The target is the POU-specific domain of human POU domain, class 5, transcription factor 2.

Target sequence: DISGILKELQQLAKELRQKRLSLGYSQADVGIAVGALFGKVLSQTTICRFEAQQLSVANMWKLRPLLKKWLKEVE

Starting antibody Fv, with VH and VL each numbered sequentially: VH: QVQLVQSGAEVKKPGSSVKVSCKASGYTSKVYAFSWVRQAPGQGLEYLGYIVPETGFTNYNDKFKGRVTITADKSTSTAYMELSSLRSEDTAVYYCARHNVLAIYNLELVWGQGTMVTVSS VL: DVVMTQSPLSLPVTLGQPASISCRSSQSLLRSNGNNVLYWFQQRPGQSPRRLIYKGSNRASGVPDRFSGSGSGTDFTLKISRVEAEDVGVYYCMQVSDGTFTFGQGTKLEIK

Computed backbone of the complex, before any changes:
């Protein structure tokens, strides 16, 4: 269901930005934290584009599990 | 409440290898890492590397490149550190520490009791 | 590579008197949100390390208020307002980058 996927990704982008700002993390900080966990550093630009929903749906879906894990566990 | 129990003291000859275990008890739903740190007699703390059991990702201090191998068994909540080609200067207490990874401003660590490794002829 | 430098390395103190330990980082530990990624640990004789301070100035749970941390960027200080016998041990500052720990050399606090 593409419609459900798009809604989920939109919600995740909003949640990421809200949570990141509330905790004082820069977009680069999020990328570094994920890198320490997964060995795959996400650039500031990648996080920025995720939050603005300026990545392809396929790329956003790939990044989803990494960023959901961050959101769940950062505190 | 997480507790870390490390394997017992070891006496090794130069050139051999040692493998120290670190078993975590207690439940957590959060992703975590095991870090390994050593302390030679009368010396400070020295970082060796870490593993994230959930992903299998490891990172090593370049000083120990090629001699240290860190592994984990997720089913038993146990991490292992193996140091090869032992020398007398590797005599130290080896600690494991389990900690959260993603909250970089507030790492909460639980330390094992330490494992004395003595390297002598 | 980040280098963490402590001074003094040996600190004899009279019971009841203050103690001050300095830690300098070769790179700034200050993040854009105004927080520092800087920890202080205490290691009592024969024991594993214990976290005292995180973010440069926040006391960990269960740490007496006679311990305080201050500083920002590259220069940090741990203070003990009134040294007690139980404070004997080695104190370390530590930074974390990409999951990697870097410790200072340690400051051995002794009662004279």
């Amino acid at each position: 269901d593409i419609s459900g996927i798009l809604k989920e990704l939109q919600q995740l982008a909003k949640e990421l930005r809200q949570k990141r700002l509330s905790l004082g993390y820069s977009q680069a900080d999020v990328g570094i934290a994920v890198g320490a966990l997964f060995g795959k550093v996400l650039s500031q630009t990648t996080i920025c584009r995720f939050e603005a929903q300026q990545l392809s749906v396929a790329n956003m879906w790939k990044l989803r599990p990494l960023l959901k894990k961050w959101l769940k566990e950062v505190e | 409440q997480v507790q870390l129990v490390q394997s017992g003291a070891e006496v090794k000859k130069p050139g051999s290898s040692v493998k120290v275990s670190c078993k975590a008890s207690g439940y957590t739903s959060k992703v975590y890492a095991f870090s390994w740190v050593r302390q030679a007699p009368g010396q400070g703390l020295e970082y060796l590397g870490y593993i994230v059991p959930e992903t299998g990702f490891t990172n090593y201090n370049d000083k120990f490149k090629g001699r240290v191998t860190i592994t984990a068994d997720k089913s038993t909540s146990t991490a292992y550190m193996e140091l090869s080609s032992l020398r007398s200067e590797d005599t130290a207490v080896y600690y494991c520490a389990r900690h959260n990874v993603l909250a970089i401003y507030n790492l909460e660590l639980v330390w094992g009791q330490g494992t004395m490794v003595t390297v002598s002829s | 590579d980040v280098v963490m430098t402590q001074s003094p390395l040996s600190l004899p103190v009279t019971l009841g008197q203050p103690a001050s330990i300095s830690c300098r980082s070769s790179q700034s530990l200050l993040r854009s949100n105004g927080n520092n990624v800087l920890y202080w640990f205490q290691q009592r004789p024969g024991q594993s390390p214990r976290r005292l301070i995180y973010k440069g100035s926040n006391r960990a749970s269960g740490v007496p208020d006679r311990f305080s941390g201050s500083g920002s960027g590259t220069d940090f200080t741990l203070k003990i307002s009134r040294v007690e016998a139980e404070d004997v041990g080695v104190y370390y500052c530590m930074q974390v980058s990409d999951g990697t720990f870097t410790f200072g050399q340690g400051t051995k606090l002794e009662i004279k």

All structures and binding changes described here are predictions of a computational model, not experimental observations.

## Mutant 1

With VH V52M and T55V plus VL R31N and G99I, the predicted association with the target deteriorates sharply. In the parent, VH Val52 and Thr55 engage target Leu37, and VL Arg31 forms a salt bridge with target Asp29. Removing that charge pair may contribute, but the mutant cannot be placed reliably, and no one substitution can be blamed.

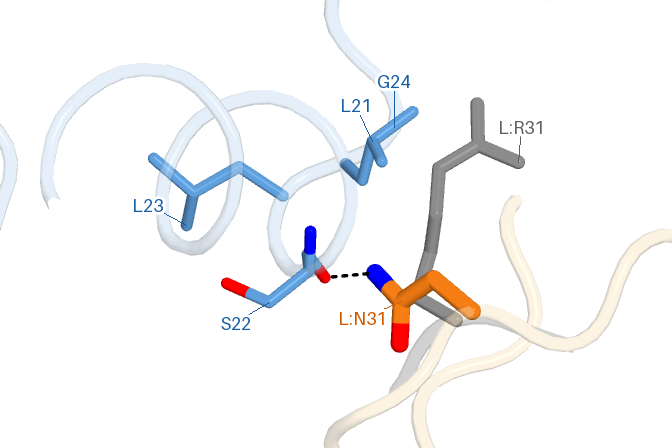
VL R31N near target Leu21 to Gly24, with the old side chain in gray, the new one in orange and target residues in blue. Throughout, dashed lines are the polar contacts of just the one model drawn; some don't hold up in repeat predictions, and the text doesn't count them.

## Mutant 2

The predicted effect of VH V101M is that binding gets weaker. Valine rests against target Ala36 and Leu37, whereas methionine finds no lasting contact. A compact, branched side chain probably fits this helical surface better than a long, flexible one.

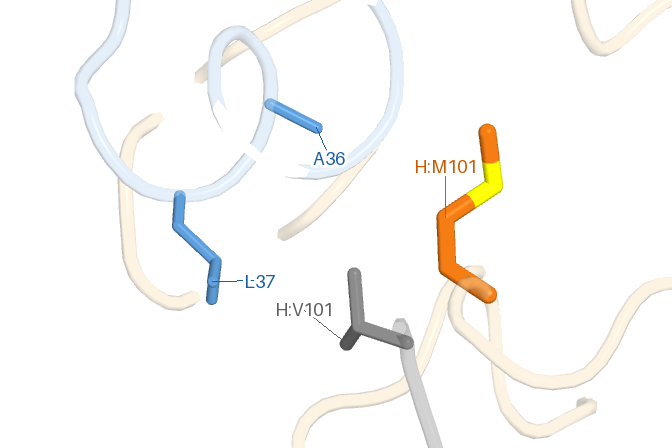
VH V101M beside target Ala36 and Leu37.

## Mutant 3

Of the parent and the VH L102V mutant, the better predicted binder is the parent. Valine keeps the backbone hydrogen bond to target Tyr25 and still meets target Ala33, Leu37, Trp70 and Glu73, but trades Lys69 for Val74. Leucine's extra reach may fill the site better, although the contacts alone do not settle this.

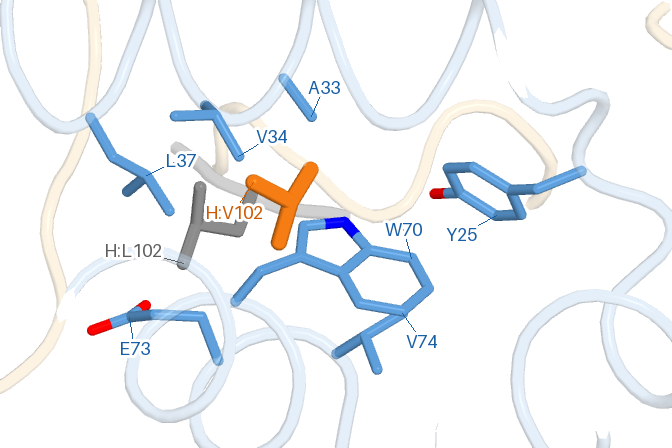
VH L102V among target Tyr25, Ala33, Leu37 and Trp70.

## Mutant 4

If VH K30S and I104L are made, the parent is expected to be roughly matched as a binder, and it stays in place. VH Ser30 gives up lysine's contact with target Glu73. VH Leu104 only grazes the target, where isoleucine lies against target Tyr25 and Ala33. New hydrogen bonds from VL Arg31 and Ser32 to the target backbone may compensate.

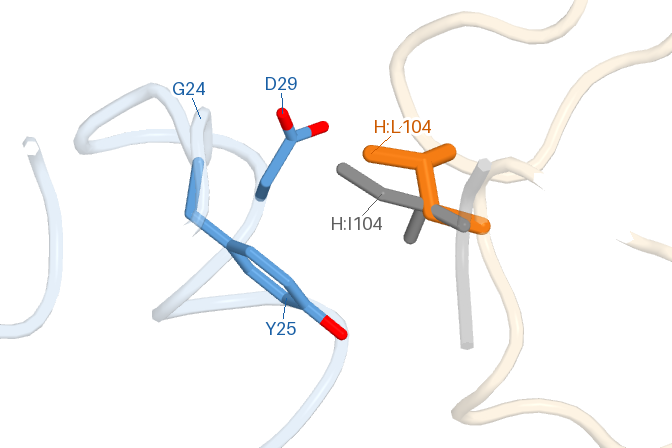
VH I104L near target Gly24, Tyr25 and Asp29.

## Mutant 5

With VH S29H, V52S, F57I and L102V, the modelled association deteriorates greatly, and no dependable pose emerges. The substitutions shrink VH Val52, which touches target Leu37, and VH Phe57, which covers target Phe38 and Gly39. Lost nonpolar surface is a plausible cause, and L102V is already unfavorable alone.

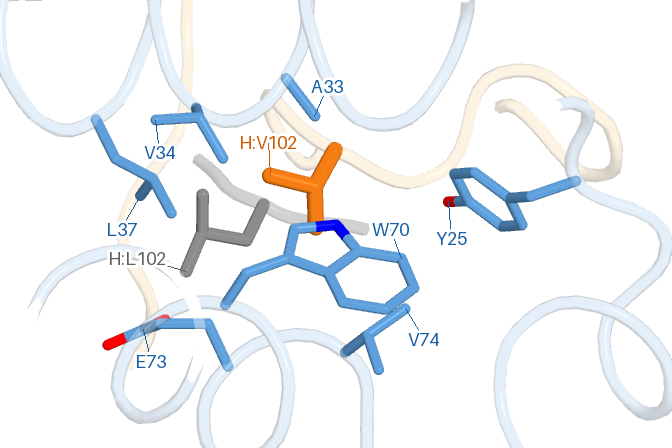
VH L102V with target Ala33, Leu37, Trp70 and Val74.

## Mutant 6

The computed effect of VH A103S and Y105L is that binding gets stronger. VH Ser103 touches target Val74, as alanine does. At VH 105, tyrosine lies against target Tyr25 and hydrogen-bonds to target Asp29. Leucine gives up that bond but stays on Tyr25, adds a backbone hydrogen bond to it and reaches target Gly24.

The smaller side chain may let CDR-H3 settle against this target loop, though neither substitution is tested alone. Both pass into the new parent.

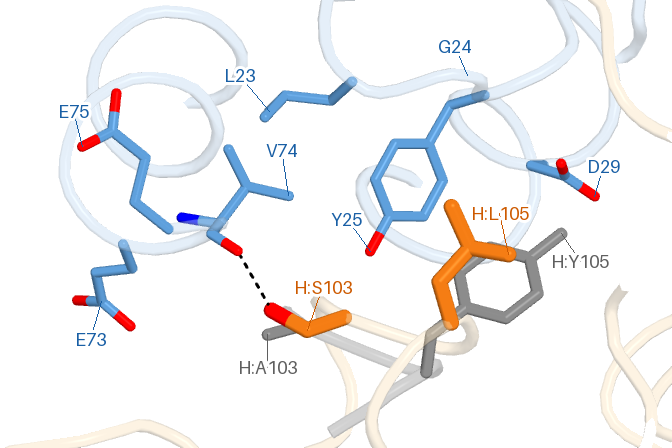
VH Y105L and A103S with target Gly24, Tyr25, Asp29 and Val74.

## Mutant 7

Between the parent and the mutant with VH L105M and VL R31Y, the prediction strongly favors the parent. Both original residues sit against target Gly24, and VL Arg31 also pairs with target Asp29. Tyrosine cannot supply that positive charge, but without a trustworthy pose the roles of the substitutions remain uncertain.

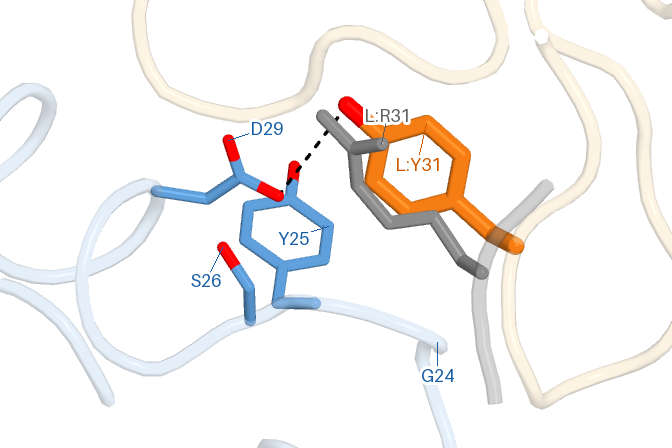
VL R31Y near target Gly24, Tyr25, Ser26 and Asp29.

## Mutant 8

If VL D98I is made, the parent is predicted to be outperformed. Aspartate at this CDR-L3 position touches only target Ile32, while isoleucine extends across target Tyr25, Asp29 and Ile32. The gain plausibly comes from added nonpolar packing, and perhaps from removing a short acidic side chain near Asp29. This mutant becomes the parent.

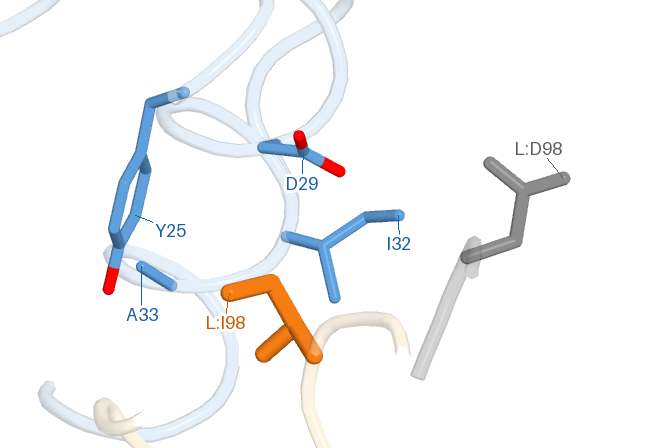
VL D98I against target Tyr25, Asp29 and Ile32.

## Mutant 9

With VH V52Y and L102W plus VL S32T and I98V, the computed association falls steeply. VH Trp102 keeps the backbone bond to target Tyr25 but loses leucine's packing against target Ala33, Glu73 and Val74, suggesting that the ring is too bulky. VL Thr32 loses serine's bond to the target Leu21 backbone. VH Tyr52 and VL Val98 both add contacts, so new contacts alone do not guarantee a better design.

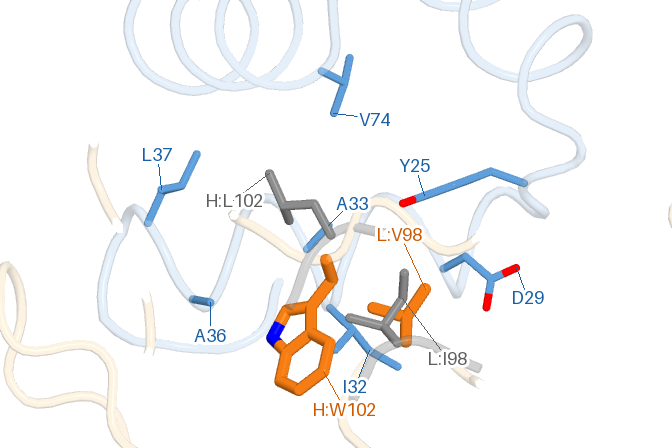
VL I98V and VH L102W with target Tyr25, Ile32, Ala33 and Val74.

## Mutant 10

The expected effect of VL I98P is weaker binding. Proline still meets target Tyr25 and Asp29 but no longer reaches Ile32. This points to target Ile32 as a valuable partner, although proline may also constrain the loop unfavorably.

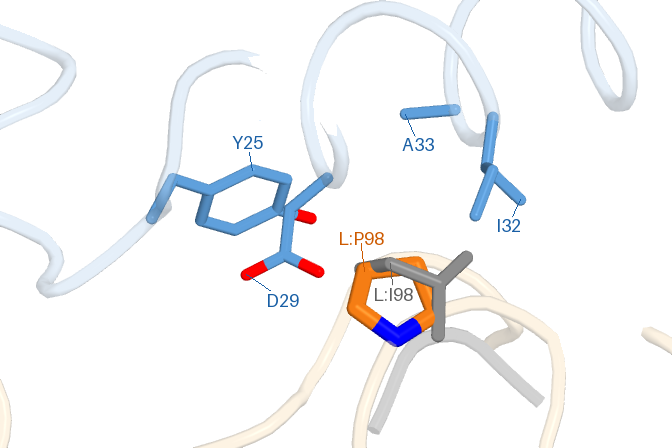
VL I98P near target Tyr25, Asp29 and Ile32.

## Mutant 11

Of the parent and the mutant with VH I104L and VL N35Q, the better modelled binder is the parent. Either side chain at VH 104 touches target Tyr25, and neither at VL 35 holds a contact. The local contacts do not explain the loss.

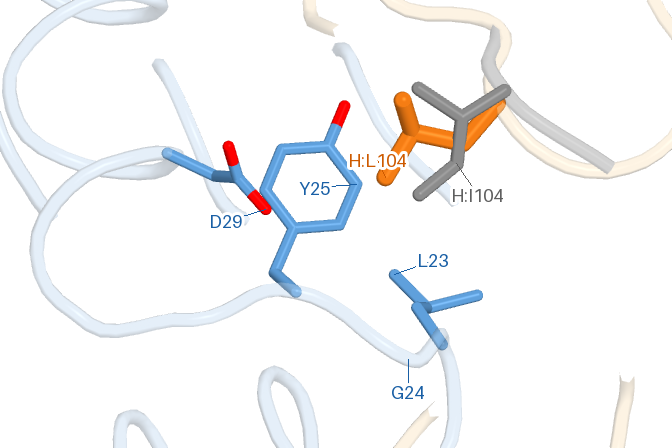
VH I104L beside target Gly24, Tyr25 and Asp29.

## Mutant 12

If VL R31E is made, the parent is predicted to remain the better binder. Arginine hydrogen-bonds to the target Gly24 backbone and forms a salt bridge with target Asp29. Glutamate loses these interactions and puts a negative charge beside Asp29, and the pose shifts. This isolated substitution is the clearest evidence that a positive charge suits the position.

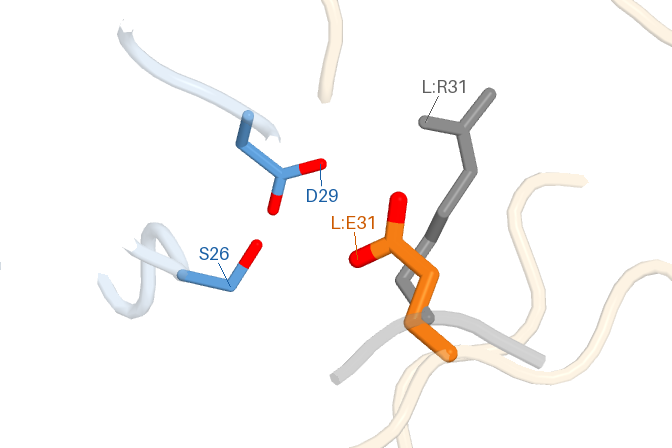
VL R31E near target Ser26 and Asp29.

## Mutant 13

With VH F57M, the predicted association seems to hold, and the parent is kept. Phenylalanine in CDR-H2 spans target Gly35, Ala36, Gly39 and Val41, while methionine retains Gly35 and Ala36. VH Thr55 picks up target Phe38 and Gly39, which may offset the loss. An aromatic ring appears dispensable here.

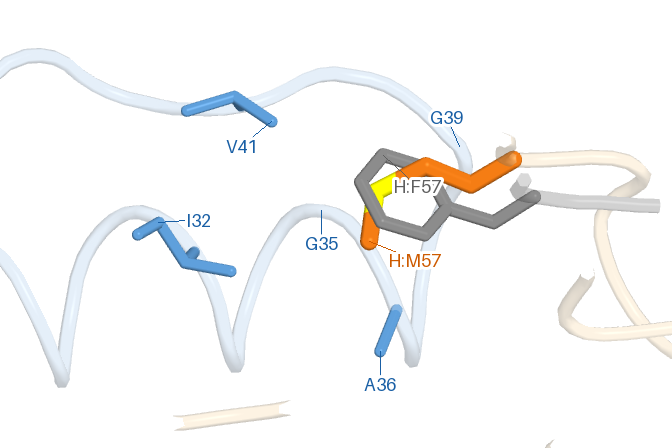
VH F57M with target Gly35, Ala36, Gly39 and Val41.

## Mutant 14

The modelled effect of VH S29F, E54K and T55S with VL I98D is much weaker binding. VL Asp98 only brushes the patch that isoleucine covers, reversing an earlier gain. VH Ser55 keeps the bond to the target Ala36 backbone but, lacking threonine's methyl group, loses target Leu37. Both losses may matter; VH 29 and 54 make no stable contact before or after.

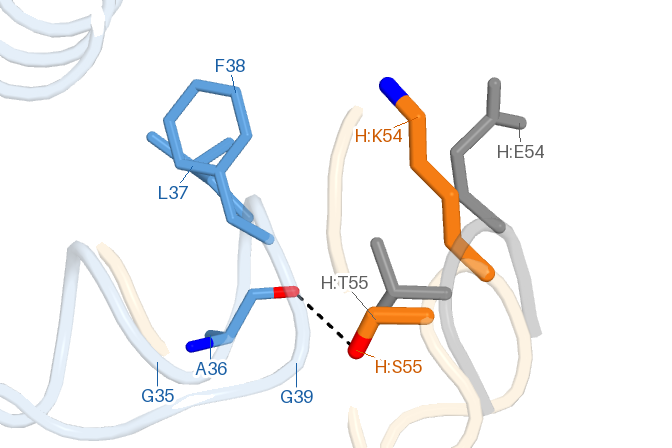
VH T55S and E54K near target Ala36, Leu37 and Phe38.

## Mutant 15

Between the parent and the mutant with VH Y32D, E54K and I104L plus VL I98E, neither is clearly the better predicted binder, so the parent stays. VL Glu98 leaves target Tyr25 but keeps Ile32, adds Ala28 and makes a backbone hydrogen bond to Asp29. Being longer than aspartate, glutamate may pack with its methylene groups while holding its charge clear. Contacts at the substituted VH positions are unchanged.

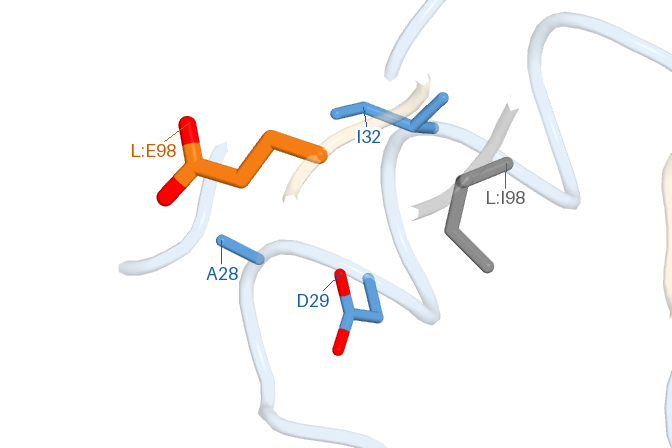
VL I98E beside target Ala28, Asp29 and Ile32.

## Mutant 16

If VH K30S, I104L and L107P are combined with VL I98E, the parent is expected to be slightly outperformed. The pose shifts, and VH Leu104 covers target Tyr25, Asp29 and Ile32, with a backbone bond to Tyr25, where isoleucine meets only Tyr25. VL Glu98 retains just target Ile32, and VH Ser30 skims the surface.

VH Pro107 has no persistent contact but could reshape CDR-H3. Since I104L also appears in neutral and unfavorable mutants, the small gain belongs to the combination, which becomes the parent.

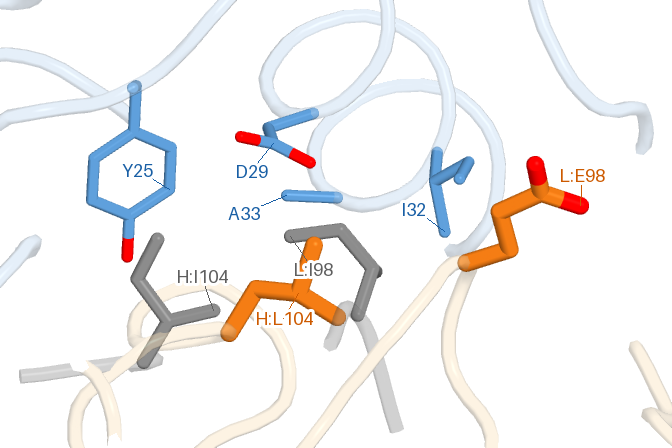
VH I104L and VL I98E with target Tyr25, Asp29 and Ile32.

## Mutant 17

With VH S30K, Y50A, S103N and L104K, the predicted association deteriorates severely, leaving no credible pose. In the parent, VH Ser103 bonds to the target Glu75 backbone, and VH Leu104 lies against target Tyr25 and Ile32. Placing a charged lysine on that largely nonpolar patch could be costly, but the other substitutions may contribute too.

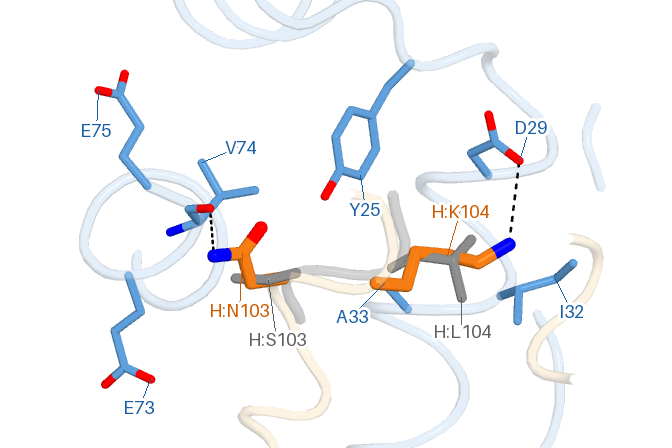
VH L104K and S103N with target Tyr25, Ile32 and Glu75.

## Mutant 18

The computed effect of VH E108I and VL T100L is that binding gets neither stronger nor weaker. VH Ile108 removes a negative charge near target Glu75 but gains no contact, and VL 100 remains unengaged. That repulsion seems to cost little, and neither substitution is kept.

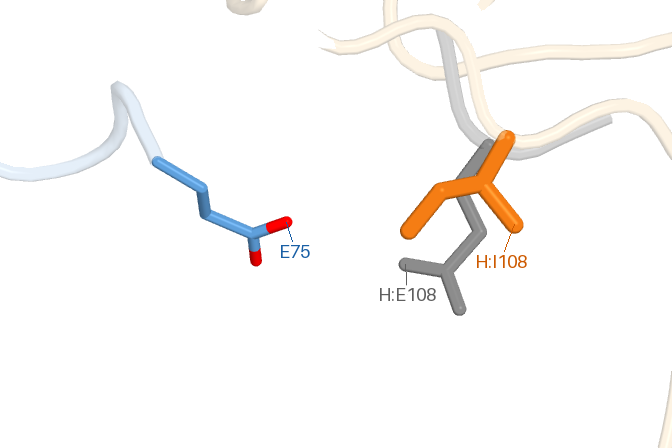
VH E108I near target Glu75.

## What the target favors

The best design overall is mutant 16, predicted to bind far better than the start and modelled with a confident interface. It carries VH K30S, A103S, I104L, Y105L and L107P, and VL D98E.

Final sequence: VH: QVQLVQSGAEVKKPGSSVKVSCKASGYTSSVYAFSWVRQAPGQGLEYLGYIVPETGFTNYNDKFKGRVTITADKSTSTAYMELSSLRSEDTAVYYCARHNVLSLLNPELVWGQGTMVTVSS VL: DVVMTQSPLSLPVTLGQPASISCRSSQSLLRSNGNNVLYWFQQRPGQSPRRLIYKGSNRASGVPDRFSGSGSGTDFTLKISRVEAEDVGVYYCMQVSEGTFTFGQGTKLEIK

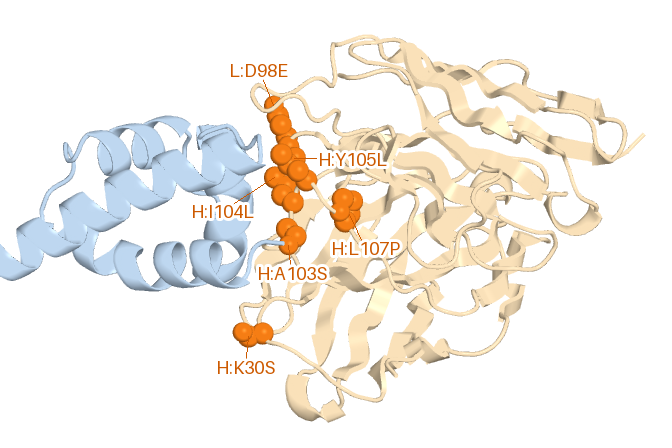
The final complex, with the target in pale blue, the binder in pale orange and side chains that differ from the start as orange spheres.

The predictions favor an interface built on medium-sized aliphatic side chains in CDR-H3. VH Val101 sits on target Ala36, VH Leu102 among target Leu37, Lys69 and Trp70, and VH Leu104 and Leu105 against target Tyr25, which also hydrogen-bonds to the loop's backbone. Serine at VH 103 offers a small polar group to the target Glu75 backbone.

Around this core, they favor arginine at VL 31 opposite target Asp29, and a side chain at VL 98 that packs well against target Ile32: isoleucine, or glutamate in suitable combinations. In CDR-H2, VH Thr55 bonds to the target Ala36 backbone, and VH 57 accepts either phenylalanine or methionine.

They argue against a negative charge at VL 31, aspartate or proline at VL 98, methionine at VH 101 and valine at VH 102. Tryptophan at VH 102 and lysine at VH 104 also look risky, though each is seen only alongside other substitutions.